Designing a nanobody against a Prunus LEA-2 protein

The target is a protein from Prunus containing a late embryogenesis abundant (LEA-2) domain. The binding site lies mostly on its β-strands and mixes hydrophobic, polar and charged side chains.

Target sequence: MTHPETYKVPEFNVTNAQLNRLNYTETNHTLSYNLALNITLTNPNKKILFKLTDIQVIAYHQNKRFGLVTLMDRQTLFDQNPKSSSVFNNAVIQGWKPMMFEEPVLPNADLYNIDVVIAFREKGGGLSGQVMCNLKLPLSFNGTSWNCYKTTKCSKVFYYRGS

Starting nanobody: QVQLVESGGGLVQAGGTLKLSCAASGSIDDFLGMAWYRQAPGKQRELVASIGFFDETIYADSVKGRFTISKDNAENTLYLRMNSLKPEDTAVYYCKAASIGSGKVEDYWGQGTQVTVSS

Here is the predicted structure of the unmutated complex.
């Protein structure tokens, strides 16, 4: 007789990240940004299937949200089979936004702290939650690619189970 | 530094209605989530209601159907509308925001507002 499987939440990893632009214009308080991510979703359960309806990726600098990209929206059902992974390549968060920062956004920093929150939801109110991935990224220049990226495992922030 | 200021508490008779407000010093779009907690004398602080990223709401069983959490992003304010109040709802009500700080999730709390429900 086998023991019941204890439910394990979705695991997210950032397997590559490239910060192509993070430029703040003091005169009009505007952040211009471009962040490209490769993200892996893993179902660590042996028998339990995830039925996901939403996955959104939100980027933060200095605790301020600057951009977002949707990997999966409410109109699509995505089954993540037990013990399997899915890859979301080239998820790009780009644009510009009026913003006010508490600290300067330095144009010449060696590394920029970028926190990424991945928010997800299961069909029918099963599980929803957020994980956070702490990134430290150099600014990439044209002709210089950052191709030595160490995979970042994202940590649990919130989970909601119920209706 | 995030500041949260609750208001709207007071004395009300059982069956009455109150609306609590929590004004944030910055944009609430920056928070990972917001919540109301309460603490009655001699008890531990307990979750009353929370609102998450997809506007999902969670309510304590004791308040379901009577309380409604909401937010106004333009006014940077979290609300709790409390209907059909009972004496057991008497407590200090606290606003909480979860934010990113120094690469970690940090909780910020308001000072609280007293709600007293008389029978």

Numbering is sequential along each chain, with no antibody scheme. All structures and outcomes here come from computer prediction, and none is measured. Each variant is built on and compared with the incumbent, the best design so far. Changed residues belong to the binder, and the partners they touch belong to the target.

1. Q: Asp29, in the binder's CDR1 loop, only grazes target Arg65. What does Asp29→Trp do? A: Computed binding is essentially unchanged, and the incumbent stays. The tryptophan lies against Arg65, but this extra contact brings no evident benefit.

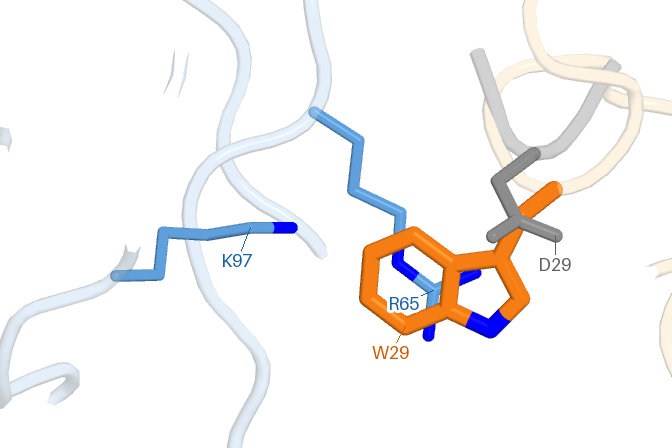
Asp29→Trp with target Arg65 and Lys97; in close-ups, the old side chain is gray, the new one orange and target residues blue. Dashes in these pictures mark polar contacts in a single prediction; the description keeps to bonds found in a majority of the models.

2. Q: Leu32 in CDR1 contacts Tyr60, Val117 and Phe158, and its backbone hydrogen-bonds to Gln130. Phe54 in CDR2 rests against target Asp54, Gln56, Ala119, Phe120 and Arg121. How does Leu32→Ile + Phe54→Lys fare? A: Computed binding drops sharply, and no reliable pose emerges. Either change could be responsible, since both disturb well-connected hydrophobic residues.

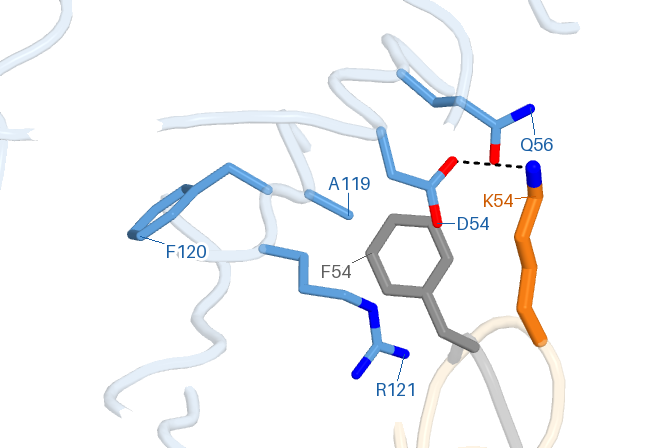
Phe54→Lys with target Asp54, Gln56, Ala119, Phe120 and Arg121.

3. Q: Ile100 in CDR3 sits against Tyr60, Asp115 and Met132, with a backbone hydrogen bond to Asn63, while Asp29 brushes Arg65. What follows from Asp29→Tyr + Ile100→Gln? A: The calculation strongly disfavors the pair and cannot place the binder confidently. Position 29 tolerated tryptophan, so the polar glutamine is the likelier cause.

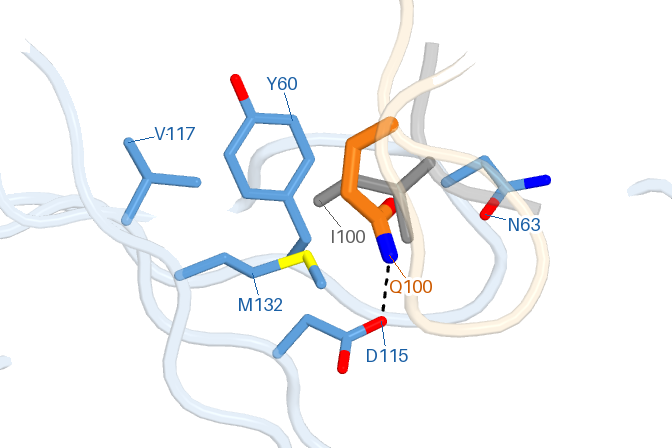
Ile100→Gln with target Tyr60, Asn63, Asp115, Val117 and Met132.

4. Q: Lys104 in CDR3 makes only glancing contact with Met132. Does Lys104→Arg matter? A: Predicted binding holds level, so lysine stays. Arginine keeps the positive charge and is equally peripheral.

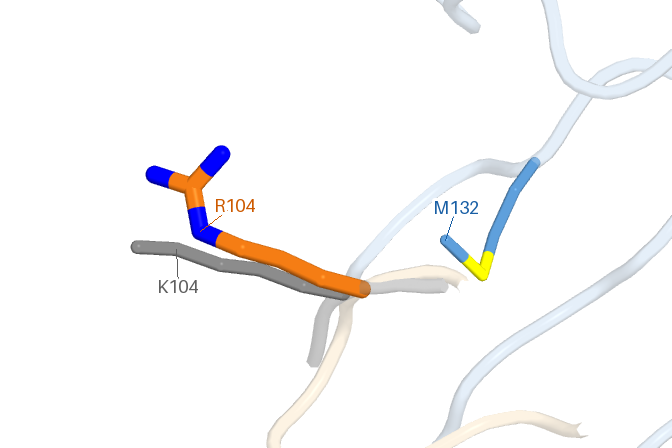
Lys104→Arg beside target Met132.

5. Q: What does Ile100→Asn do alone, in isoleucine's place against Tyr60, Asp115 and Met132? A: It is predicted to diminish binding greatly, leaving the pose uncertain. A short polar amide probably cannot match isoleucine's fit against the tyrosine and methionine.

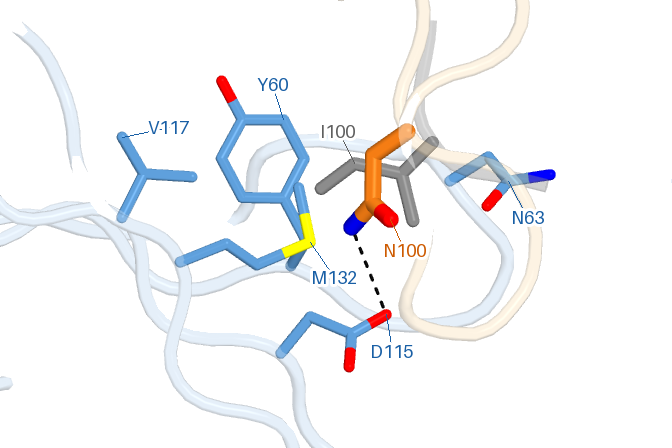
Ile100→Asn with target Tyr60, Asn63, Val117 and Met132.

6. Q: Phe54 occupies the patch around Ala119 and Phe120, and the backbone of Gly103 in CDR3 hydrogen-bonds to Asn134. What about Phe54→Tyr + Gly103→Gln? A: Computed binding goes down, with no dependable pose. The added hydroxyl may fit poorly, or CDR3 may need glycine's flexibility; this pair cannot tell us which.

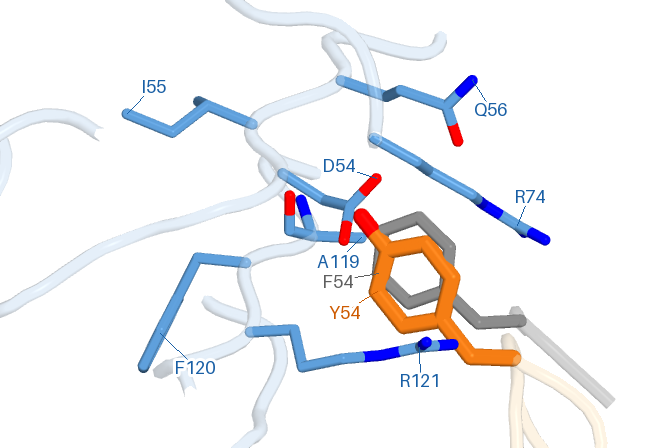
Phe54→Tyr with target Asp54, Gln56, Ala119, Phe120 and Arg121.

7. Q: Asp30 in CDR1 forms a salt bridge with Lys64 and hydrogen-bonds to Arg65's backbone. Glu56 in CDR2 forms a salt bridge with Arg121 and hydrogen-bonds to Ser128. How does Asp30→Arg + Glu56→Thr compare? A: It is heavily disfavored by the calculation, which settles on no clear pose. Removing both acids and bringing a positive charge toward Lys64 plausibly spoils the charge match, though each change's share is unknown.

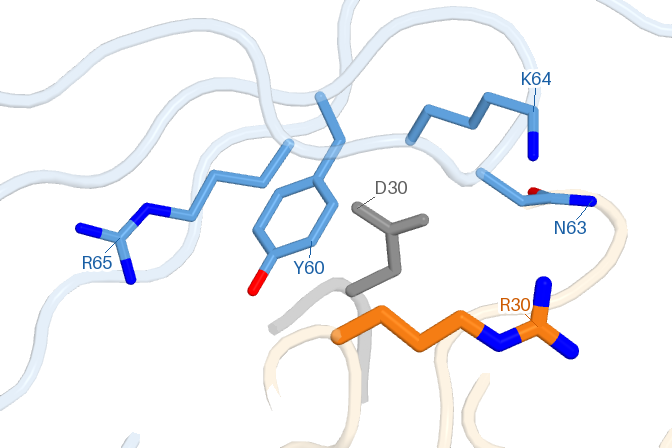
Asp30→Arg with target Tyr60, Asn63, Lys64 and Arg65.

8. Q: Leu32 and Ile100 both lean on target Tyr60. What comes of Leu32→Ala + Ile100→Leu? A: Predicted binding falls steeply, and the binder's placement is unreliable. One side chain shrinks and the other branches differently, so either might loosen the fit around the tyrosine.

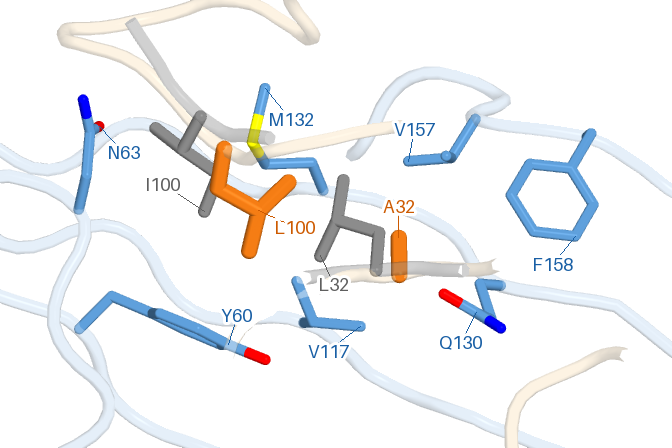
Leu32→Ala + Ile100→Leu with target Tyr60, Val117, Met132 and Phe158.

9. Q: Gly33 in CDR1 scarcely reaches Phe158, while Ile100 meets Tyr60, Asp115 and Met132. What does Gly33→Ser + Ile100→Phe do? A: Computed binding goes down. Serine now contacts Phe158, and phenylalanine meets Val117 and Met132 but loses Tyr60, Asp115 and the Asn63 bond. The ring may be the wrong shape, although serine could contribute to the decline.

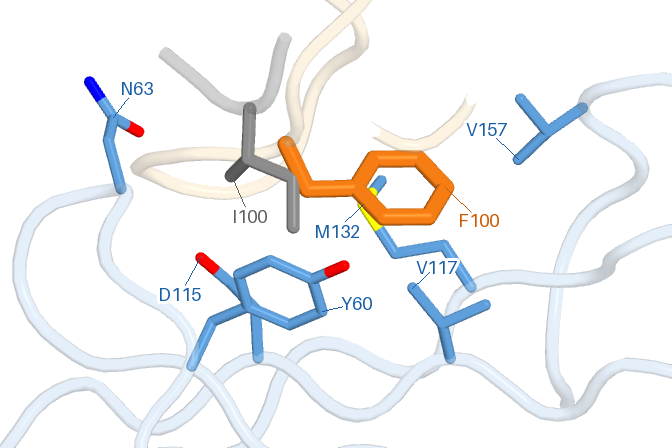
Ile100→Phe with target Tyr60, Asp115, Val117 and Met132.

10. Q: Phe53 in CDR2 lies against the target's Gln56, Ile58 and Ala119. What is the effect of Phe53→Ser? A: The change is predicted to boost binding, and this variant becomes the incumbent. Serine gives up the ring's contacts and hydrogen-bonds to Gln130, while binder Val105 loses touch with Met132. A small hydrogen-bonding side chain seems to suit this spot better than a bulky ring.

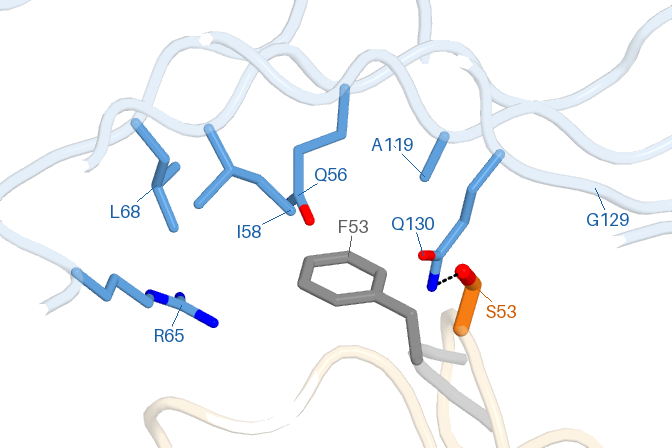
Phe53→Ser with target Gln56, Ile58, Ala119 and Gln130.

11. Q: With Ile100 against Tyr60, Asp115 and Met132, and Gly103's backbone bonded to Asn134, how does Ile100→Leu + Gly103→Asp fare? A: Computed binding goes far down. The binder shifts: leucine touches Tyr60, Asn63 and Met132, aspartate finds no stable partner, and binder Phe54 loses Phe120. Either change might unseat CDR3.

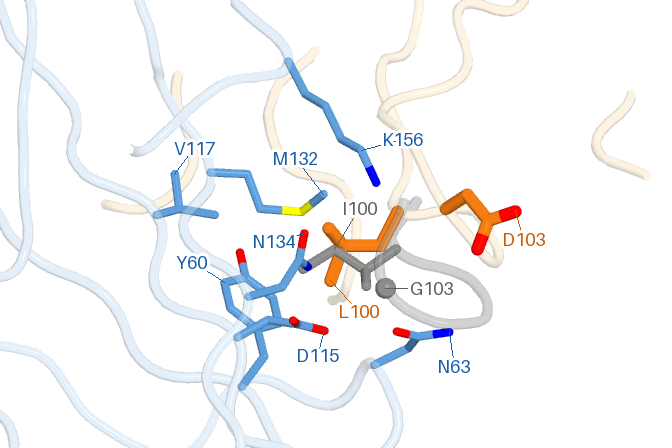
Ile100→Leu + Gly103→Asp with target Tyr60, Asp115, Met132 and Asn134.

12. Q: Phe54 spans the target's Asp54, Gln56, Ala119, Phe120 and Arg121. What does Phe54→Lys do by itself? A: The calculation strongly disfavors it. Lysine keeps only Gln56, picks up Leu68 and lands near the positive Arg65. Lost ring packing and charge repulsion are both likely costs.

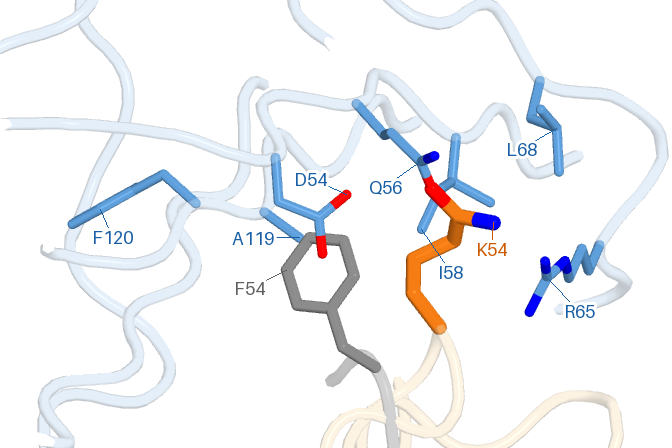
Phe54→Lys with target Asp54, Gln56, Arg65, Leu68 and Phe120.

13. Q: Gly101 in CDR3 has only a faint contact with Asn63. What happens with Gly101→Arg? A: Computed binding goes up, making this the incumbent. Arginine rests on Gln62 and forms salt bridges with target Glu102 and Glu103. The backbones of binder Ser102 and Gly103 now hydrogen-bond to Asp115, while Leu32 and Ala98 leave Phe158. The gain could come from the charge pairing or from a better-seated loop once glycine is replaced.

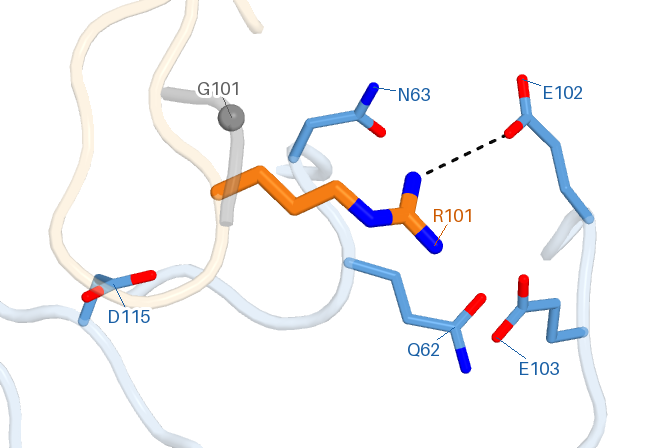
Gly101→Arg with target Gln62, Asn63, Glu102, Glu103 and Asp115.

14. Q: Asp30 touches Lys64 and bonds to Arg65's backbone, and Ser53 bonds to Gln130. What about Asp30→Tyr + Ser53→Asp? A: The pair is predicted to diminish binding severely, and no trustworthy pose results. Both changes alter hydrogen-bonding side chains, so neither can be singled out.

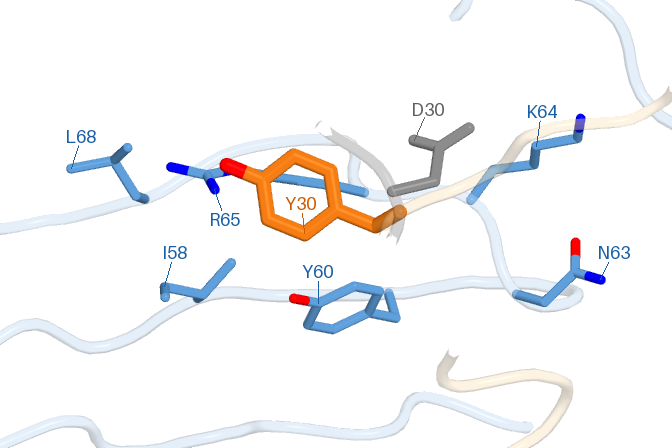
Asp30→Tyr, overlaid on the earlier design's pose, with target Tyr60, Asn63, Lys64 and Arg65.

15. Q: Ile100 still contacts Tyr60, Asp115 and Met132. What does Ile100→Leu do on its own? A: Computed binding plunges. Leucine keeps Tyr60 and Met132 and touches Asn63, but loses Asp115. Binder Arg101 also parts from Gln62 and Glu103, and Ser102 from Asp115. Since the two side chains are isomers, isoleucine's branching next to the backbone probably helps position the loop.

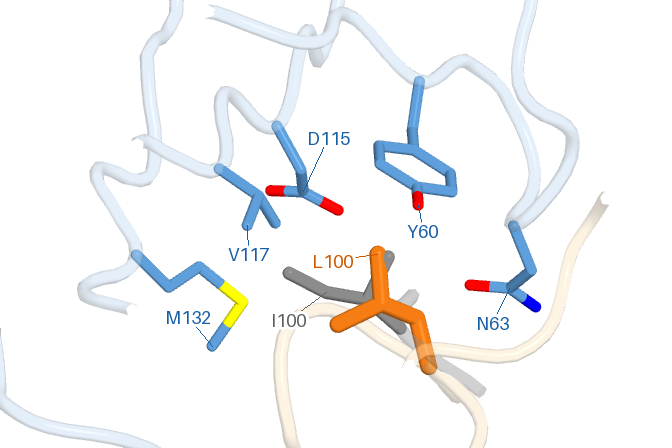
Ile100→Leu with target Tyr60, Asn63, Asp115, Val117 and Met132.

16. Q: Gly52 in CDR2 has no lasting target contact. Ser102 in CDR3 hydrogen-bonds to Asn113 and, through its backbone, to Asp115. How does Gly52→Ala + Ser102→Asp compare? A: It is favored by the calculation and becomes the incumbent. Alanine reaches Phe158, and aspartate lies against Asn113, keeping the backbone bond to Asp115 despite their like charges. Binder Glu56 gains a bond to Ser163's backbone, while Leu32 loses Val117. The new methyl group may help, but the credit cannot be divided.

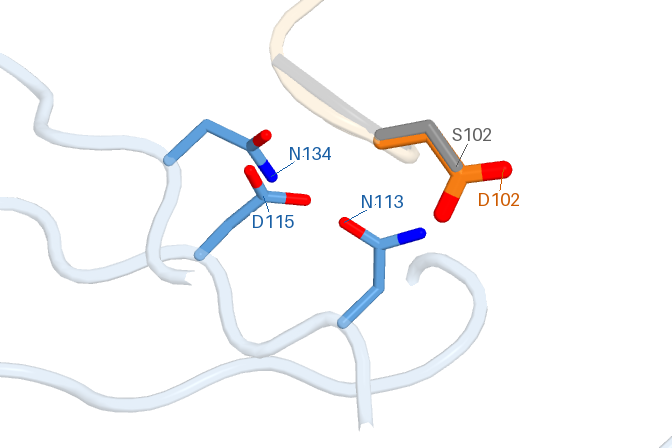
Ser102→Asp with target Asn113, Asp115 and Asn134.

17. Q: Arg101 contacts Gln62 and pairs with target Glu103. What does Arg101→Phe do? A: Predicted binding stays about the same, so arginine remains. Phenylalanine only skims Asn63, and binder Asp102 loses both its bond to Asp115 and the nearby repulsion. The salt bridge appears dispensable here; replacing glycine may have mattered more than adding charge.

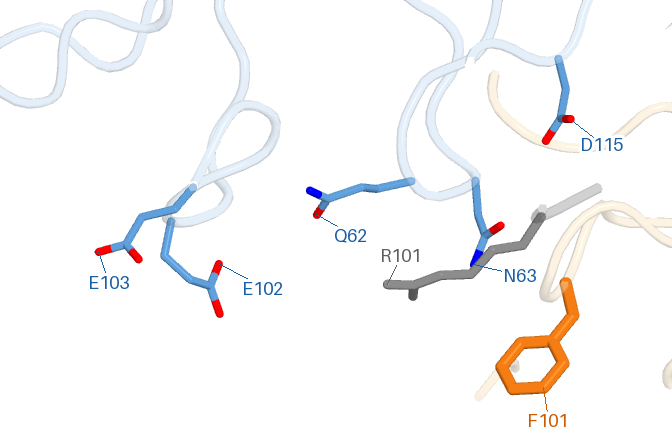
Arg101→Phe with target Gln62, Asn63, Glu102 and Glu103.

18. Q: Leu32 now touches Tyr60 and holds its backbone bond to Gln130. What follows from Leu32→Ser? A: Computed binding goes down, and leucine stays. Serine preserves the backbone bond but loses Tyr60, suggesting that leucine's hydrophobic contact is worth keeping.

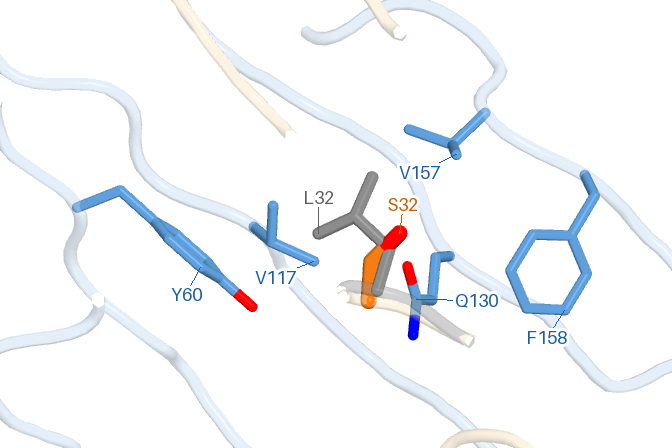
Leu32→Ser with target Tyr60, Val117, Gln130 and Phe158.

The best design is variant 16, which carries Gly52→Ala + Phe53→Ser + Gly101→Arg + Ser102→Asp. Its computed binding is far above that of the starting nanobody, and its interface is predicted with confidence.

Final sequence: QVQLVESGGGLVQAGGTLKLSCAASGSIDDFLGMAWYRQAPGKQRELVASIASFDETIYADSVKGRFTISKDNAENTLYLRMNSLKPEDTAVYYCKAASIRDGKVEDYWGQGTQVTVSS

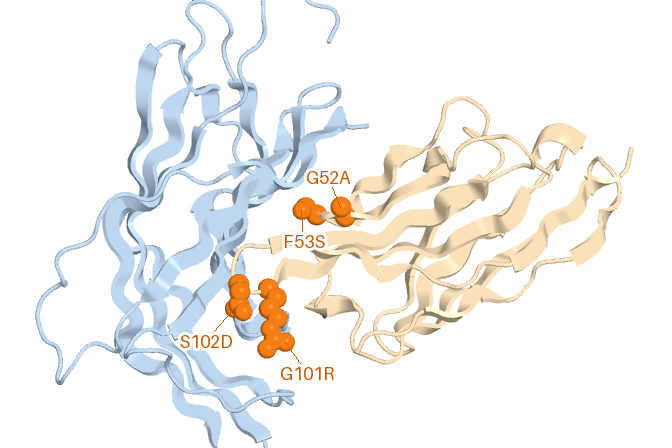
The whole final complex, with the target pale blue, the binder pale orange and side chains that differ from the start as orange spheres.

For this target, the predictions favor three hydrophobic anchors on the binder: Ile100 against Tyr60, Val117 and Met132; Phe54 across the patch around Ala119, Phe120 and Arg121; and Leu32 on Tyr60. Shape seems to count as much as hydrophobicity, since even leucine cannot stand in for Ile100. The calculation disfavors a polar residue at 100, lysine at 54 and serine at 32.

Around these anchors, the predictions favor serine at 53, bonded to target Gln130, and Ala52 and Asp102 as a pair. Arginine is preferred to glycine at 101, though phenylalanine does about as well as arginine. It seems prudent to keep Asp30 and Glu56 facing target Lys64 and Arg121, and Gly103 beside Asp115, although these were only changed alongside other residues. Positions 29 and 104 appear to contribute little, and extra contact alone is no assurance of better predicted binding.